The target is a stress-response A/B barrel domain-containing protein from Actinomycetes.

Target sequence: MLHHVIALRFHEGTTASDIQRMADGLLGLKDVIGTIRSMRMGRDLQIRPDNFEFASLIEFDDEAGYLEFRDHPAHQRVVRELIQPIMAERAGVVFLAP

Starting minibinder: MSAKELYEKASEQFEKFKSSGGKDRKAKKKLLKYLEKYGKQAVKEAGSDDEDEAEAVFDKGVTDFFGV

Structure prediction before any mutation:
Amino acid sequence: MLHHVIALRFHEGTTASDIQRMADGLLGLKDVIGTIRSMRMGRDLQIRPDNFEFASLIEFDDEAGYLEFRDHPAHQRVVRELIQPIMAERAGVVFLAP
Amino acid sequence: MSAKELYEKASEQFEKFKSSGGKDRKAKKKLLKYLEKYGKQAVKEAGSDDEDEAEAVFDKGVTDFFGV
């Protein structure tokens, strides 16, 4: 199974509502992109204050499923409209595991 | 300016934005301007003036830098 992990930090002034709209947009992709097997995401608890502020885990059967997601117009629209305006920093890992 | 040159300019602005820890908002604005021009120029070089195609290329470019 392919695991796609992203951590985000947001611009100063980003609201909880902005983050919720981004999260809802991402979660909605599961209904549109048939290769998505699971999605989990949420805000960091800030137990460590230097952590990133948000993370997502999205799972696919294989690399082909991930590339369909990456290249899908609905995903790209979510990125342009809901992620890009608030994203300051991004870190990502894609790996294979059961 | 060619589509290739516009994308290279976008990449330069992205590196400024990234190295600032996302604080260089001027670089981000320039990056997005270059990507918008890139979308229009890329479809023009392919022999089209279709605005929906240009927006799709722009969205692809934005995803290259800001995608999850």
């Amino acid at each position: 199974m392919l695991h796609h992990v992203i951590a985000l930090r947001f611009h100063e002034g980003t609201t909880a509502s902005d983050i919720q709209r981004m999260a809802d947009g991402l979660l909605g992709l599961k209904d549109v992109i048939g290769t998505i097997r699971s999605m989990r995401m949420g805000r960091d608890l800030q137990i460590r204050p230097d952590n990133f502020e948000f993370a997502s885990l999205i799972e696919f059967d294989d690399e082909a499923g991930y590339l369909e997601f990456r290249d899908h117009p609905a995903h790209q629209r979510v990125v342009r409209e809901l992620i890009q305006p608030i994203m300051a920093e991004r870190a990502g890992v894609v790996f294979l595991a059961p | 300016m060619s589509a290739k040159e516009l994308y290279e300019k976008a990449s330069e602005q992205f590196e400024k934005f990234k190295s600032s820890g996302g604080k260089d908002r001027k670089a981000k604005k320039k990056l997005l301007k270059y990507l918008e021009k890139y979308g229009k120029q890329a479809v023009k070089e392919a022999g089209s003036d279709d605005e929906d195609e240009a927006e799709a290329v722009f969205d692809k470019g934005v995803t290259d830098f800001f995608g999850v």

All structures and changes in binding here come from computation, not measurement.

Binder Thr63, in helix 3, rests against target Gln76 and Val79. With the starting design as the template, what does T63V do?

Prediction: The modelled interface deteriorates sharply. Val63 touches the same two residues, so its contacts do not explain the loss. Since valine is about the size of threonine, the missing hydroxyl may matter.

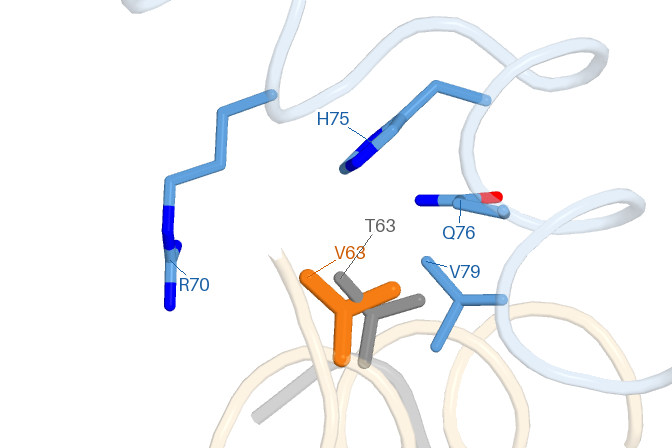
T63V, with the old side chain in gray, the new one in orange, and target Arg70, His75, Gln76 and Val79 in blue. These views use one predicted model apiece and draw its polar contacts as dashes; the text goes by what most predictions agree on, which may be fewer bonds.

Binder Phe17, in helix 1, lies against target His11 and Ala88, while binder Lys60, in helix 3, meets target Gln76. How do F17L and K60H fare together?

Prediction: The mutant comes out far behind. It has no reliable modelled placement on the target, and this pair alone cannot show which substitution is responsible.

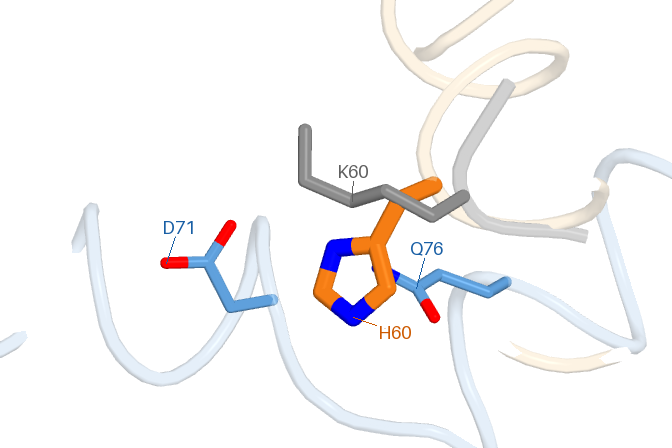
K60H beside target Asp71 and Gln76.

Binder Arg25, in helix 2, leans on target His11. What if R25E reverses its charge?

Prediction: This is predicted to impair binding severely. Glu25 makes no lasting contact, and target His11 also loses its packing with binder Phe17 and hydrogen bonds with binder Gly22 and Lys28. The arginine probably helps organize this cluster.

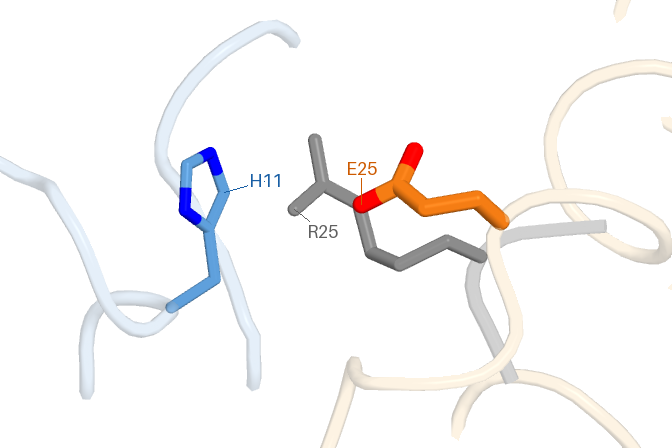
R25E next to target His11.

The binder's terminal Val68 nestles against target Ile6 and Ile83. What follows from V68H?

Prediction: The mutant falls far behind, and no dependable complex emerges. A polar ring may be a poor match for two hydrophobic isoleucines.

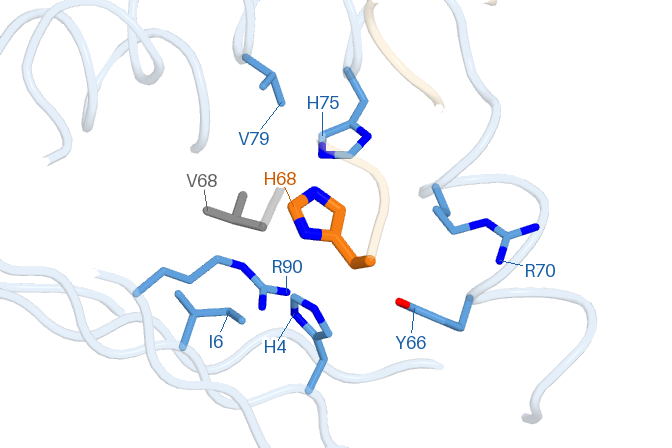
V68H laid onto the template's pose, near target Ile6, His75, Val79 and Arg90.

What does F17L do alone, replacing the binder ring that touches target His11 and Ala88?

Prediction: The modelled interface deteriorates. Leu17 holds neither contact, suggesting that the flat ring's reach matters. The larger loss when K60H accompanies it implies that K60H adds damage in that pair.

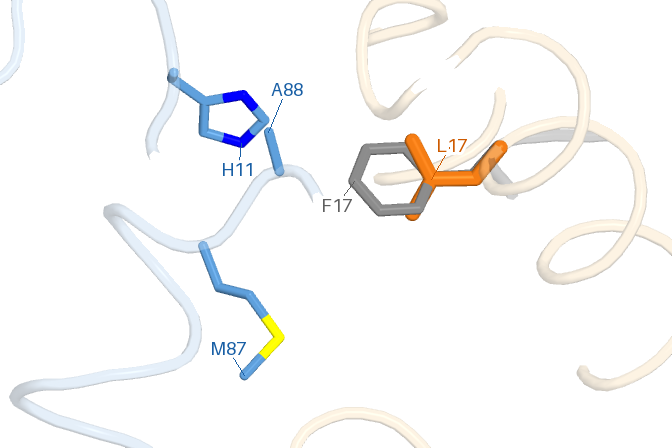
F17L with target His11, Met87 and Ala88.

How does T63W fare, at the binder threonine that meets target Gln76 and Val79?

Prediction: It is predicted to impair binding greatly, and the binder's placement becomes uncertain. Taken with T63V, this suggests a site suited to a side chain both small and polar.

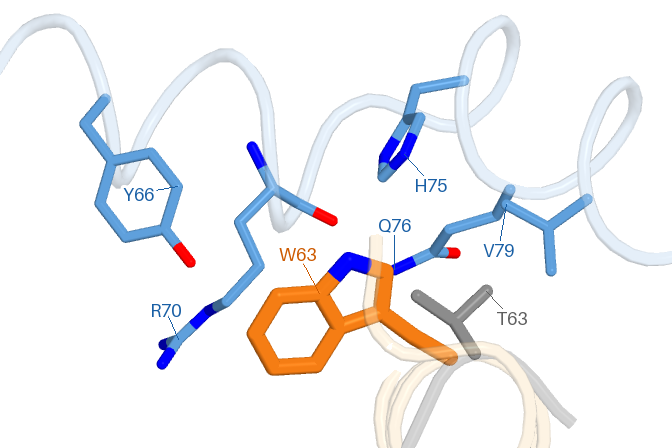
T63W laid onto the template's pose, near target Arg70, His75, Gln76 and Val79.

Binder Gly61, in helix 3, has no regular partner on the target. What is the effect of G61A?

Prediction: The mutant comes out ahead and becomes the template. Ala61 also stays off the target. Binder Asp59 gains packing against target Gln76, while binder Gly22 loses its backbone hydrogen bond to target His11. Alanine favors helices more than glycine does, so it may steady this contact-rich helix.

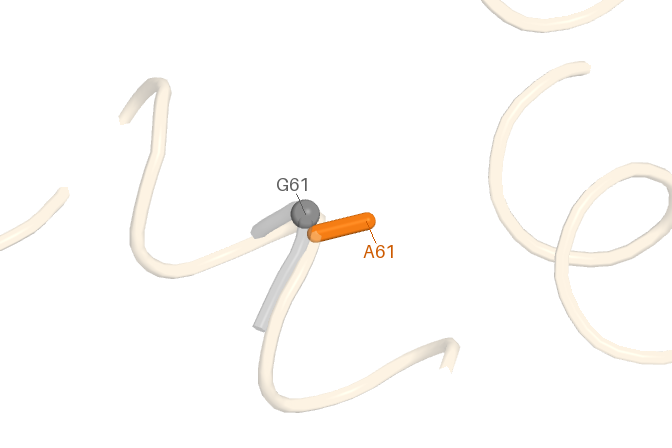
G61A, with no target residue close enough to draw.

Binder Lys28, in helix 2, hydrogen-bonds to target His11 and the backbone of target Gln84 and Met87, and lies along Gln84. Binder Phe17 touches target His11 and Ala88. What happens with F17D plus K28R?

Prediction: The modelled interface deteriorates badly. Arg28 keeps the backbone bonds and adds a hydrogen bond to target Gln84, but loses the one to His11, while Asp17 disengages. Losing hold of target His11 is a plausible cause, though the substitutions cannot be separated.

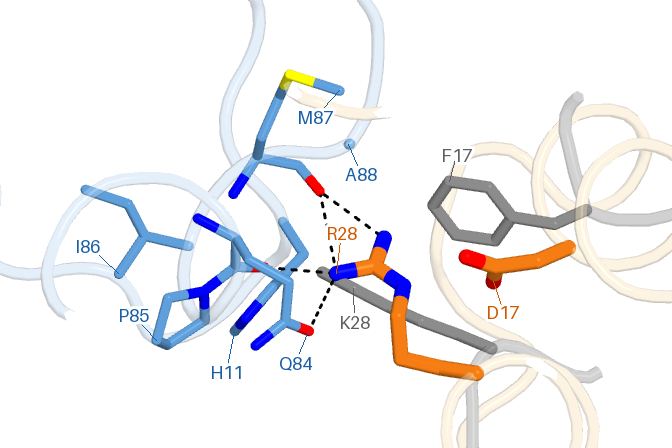
K28R and F17D around target His11, Gln84, Met87 and Ala88.

Binder Asp52, in helix 3, makes no consistent target contact. How does D52E compare?

Prediction: Modelled binding is essentially unchanged, and the template keeps Asp52. Glu52 likewise finds no partner, so lengthening this acid probably matters little.

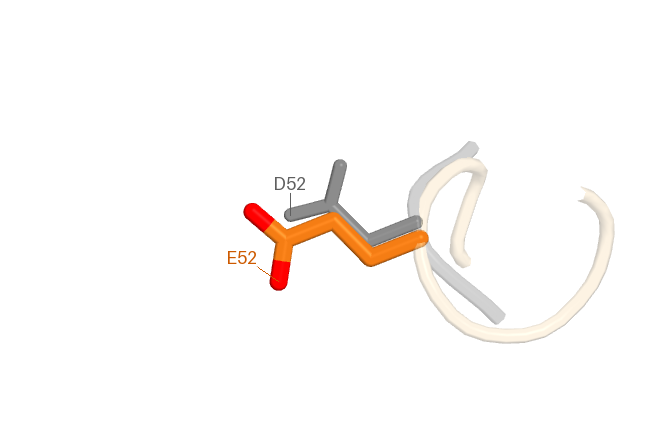
D52E, with no target residue in drawing range.

Binder Gly21, in a loop, only grazes target Ala88 and Glu89, and binder Leu31, in helix 2, has no stable target contact. What do G21R and L31F do together?

Prediction: The pair is predicted to improve binding, and both enter the template. Arg21 packs against target Glu89 and forms a salt bridge with it, despite the nearby positive charge of target Arg9. Phe31 stays off the target. Binder Phe66 gains a backbone hydrogen bond to target Arg90, and binder Val68 trades target Ile6 for Val79. The salt bridge plausibly helps, but neither substitution is isolated here.

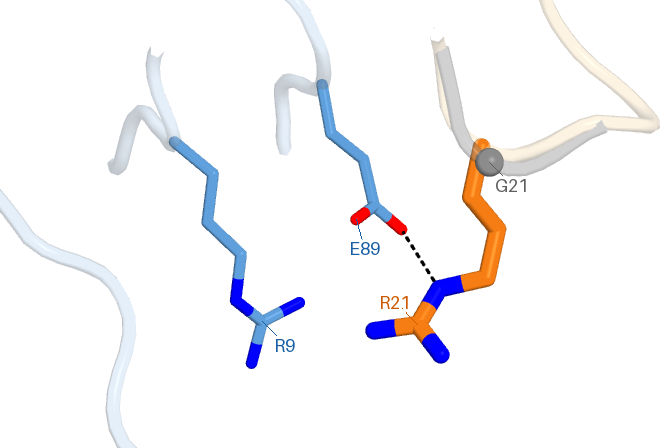
G21R with target Arg9 and Glu89.

Binder Leu35, in helix 2, has no persistent contact with the target. What comes of trimming it with L35A?

Prediction: The modelled interface improves, and Ala35 joins the template. It does not engage the target either, though binder Asp59 shifts its packing from target Arg80 to Arg77. The helices may settle differently, but the contacts offer no clear explanation.

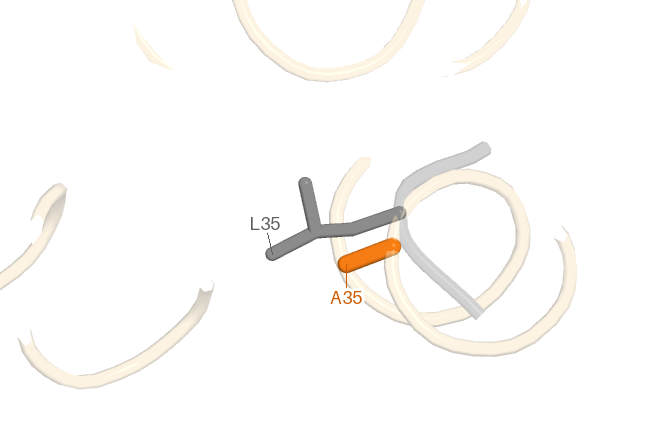
L35A, with no target residue near enough to show.

Binder Val68 now touches target Val79, Ile83 and Arg90, and its backbone hydrogen-bonds to target His75. What does V68L change?

Prediction: The mutant comes out about level, so Val68 stays. Leu68 contacts target Ile6, Val79 and Ile83 but gives up His75 and Arg90. The added hydrophobic contact may offset those losses.

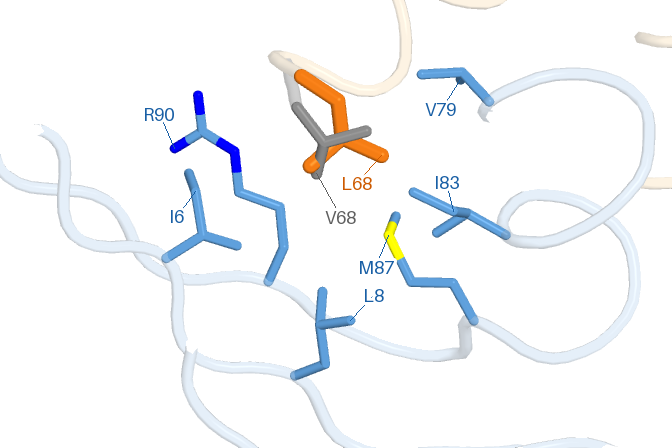
V68L among target Ile6, Val79, Ile83 and Arg90.

Binder Phe58, in helix 3, lies against target Arg80, and binder Phe17 still meets target His11 and Ala88. How do F17I and F58L fare as a pair?

Prediction: They come out far behind, with no trustworthy bound arrangement. Smaller aliphatic side chains may fail to replace the rings' broad surfaces, but each substitution's share is unknown.

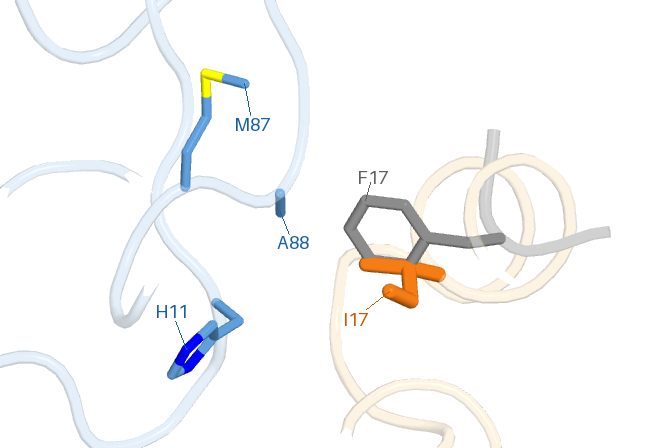
F17I near target His11, Met87 and Ala88.

Binder Arg21 pairs with target Glu89 near target Arg9, and binder Phe66, in helix 3, covers target Gln84 and Met87. What results from R21E with F66A?

Prediction: Together they are predicted to impair binding. Glu21 still touches target Glu89, now setting two negative charges together, and Ala66 only brushes target Val79, Met87 and Arg90. The lost salt bridge, the lost packing or both could be responsible.

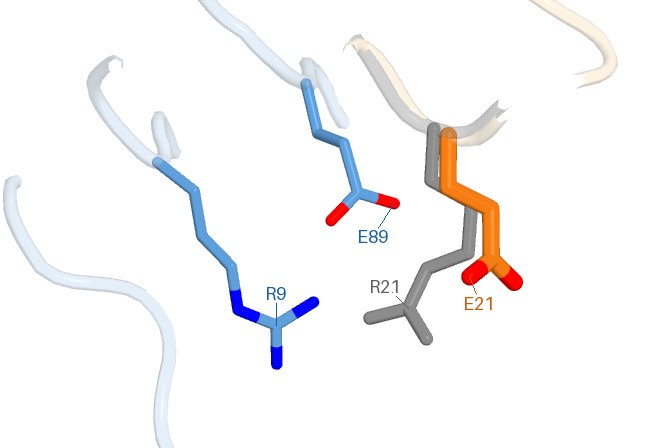
R21E beside target Arg9 and Glu89.

What if R21F alone replaces the binder arginine that pairs with target Glu89?

Prediction: The modelled interface deteriorates steeply. Phe21 keeps the packing but cannot form the salt bridge, suggesting that positive charge matters here. The contacts do not explain why this costs more than R21E with F66A.

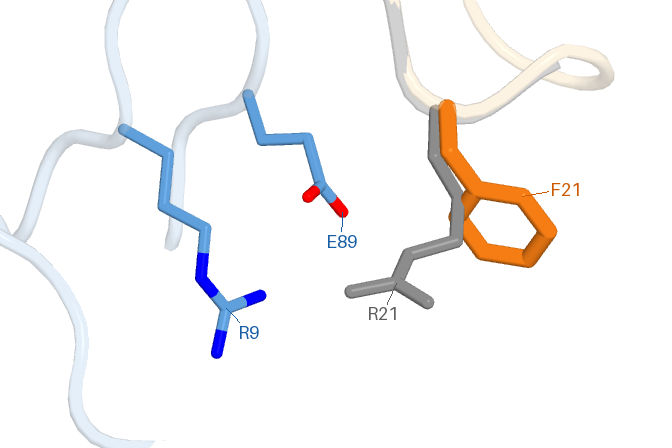
R21F alongside target Arg9 and Glu89.

Binder Lys28 hydrogen-bonds to target His11 and the backbone of target Gln84 and Met87. What is the effect of K28I?

Prediction: The mutant lands far behind the template. Ile28 merely skims target Gln84. Its short, nonpolar side chain cannot donate hydrogen bonds, which probably accounts for the loss.

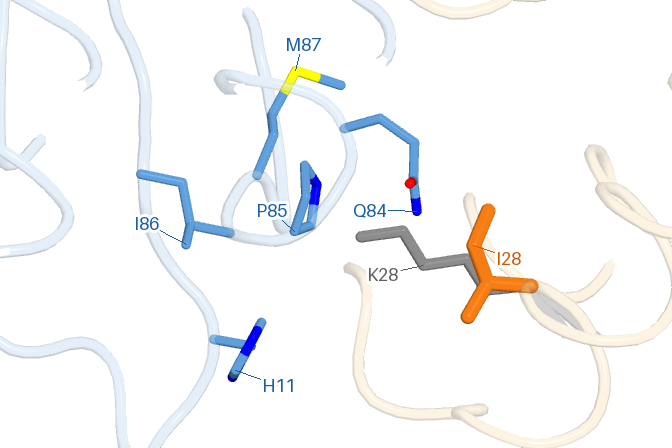
K28I with target His11, Gln84 and Met87.

The best design overall carries G21R, L31F, L35A and G61A, and comes out far ahead of the start in the prediction, with a confidently modelled interface.

Its sequence: MSAKELYEKASEQFEKFKSSRGKDRKAKKKFLKYAEKYGKQAVKEAGSDDEDEAEAVFDKAVTDFFGV

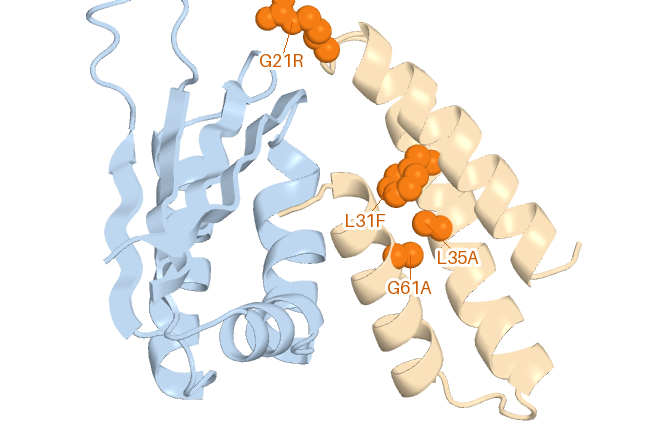
The whole final complex, with the target pale blue, the binder pale orange and side chains that differ from the start as orange spheres.

The predictions favor a binder that surrounds target His11 with an aromatic ring at position 17, arginine at 25 and lysine at 28, the lysine also reaching the backbone of target Gln84 and Met87. They favor a positive side chain at binder position 21 facing target Glu89, a small polar threonine at 63, and valine or leucine at 68 against target Val79 and Ile83.

In the best model, binder Glu55 and Asp59 also form salt bridges with target Arg77 and Arg80, while binder Phe58 and Phe66 supply packing, though none of these is varied alone. Off the contact surface, alanine is preferred at binder positions 35 and 61.

The changes to avoid in the binder, on these predictions, are losing the ring at 17, removing the positive charge at 21 or 28, reversing it at 25, placing valine or tryptophan at 63, and putting histidine at 68.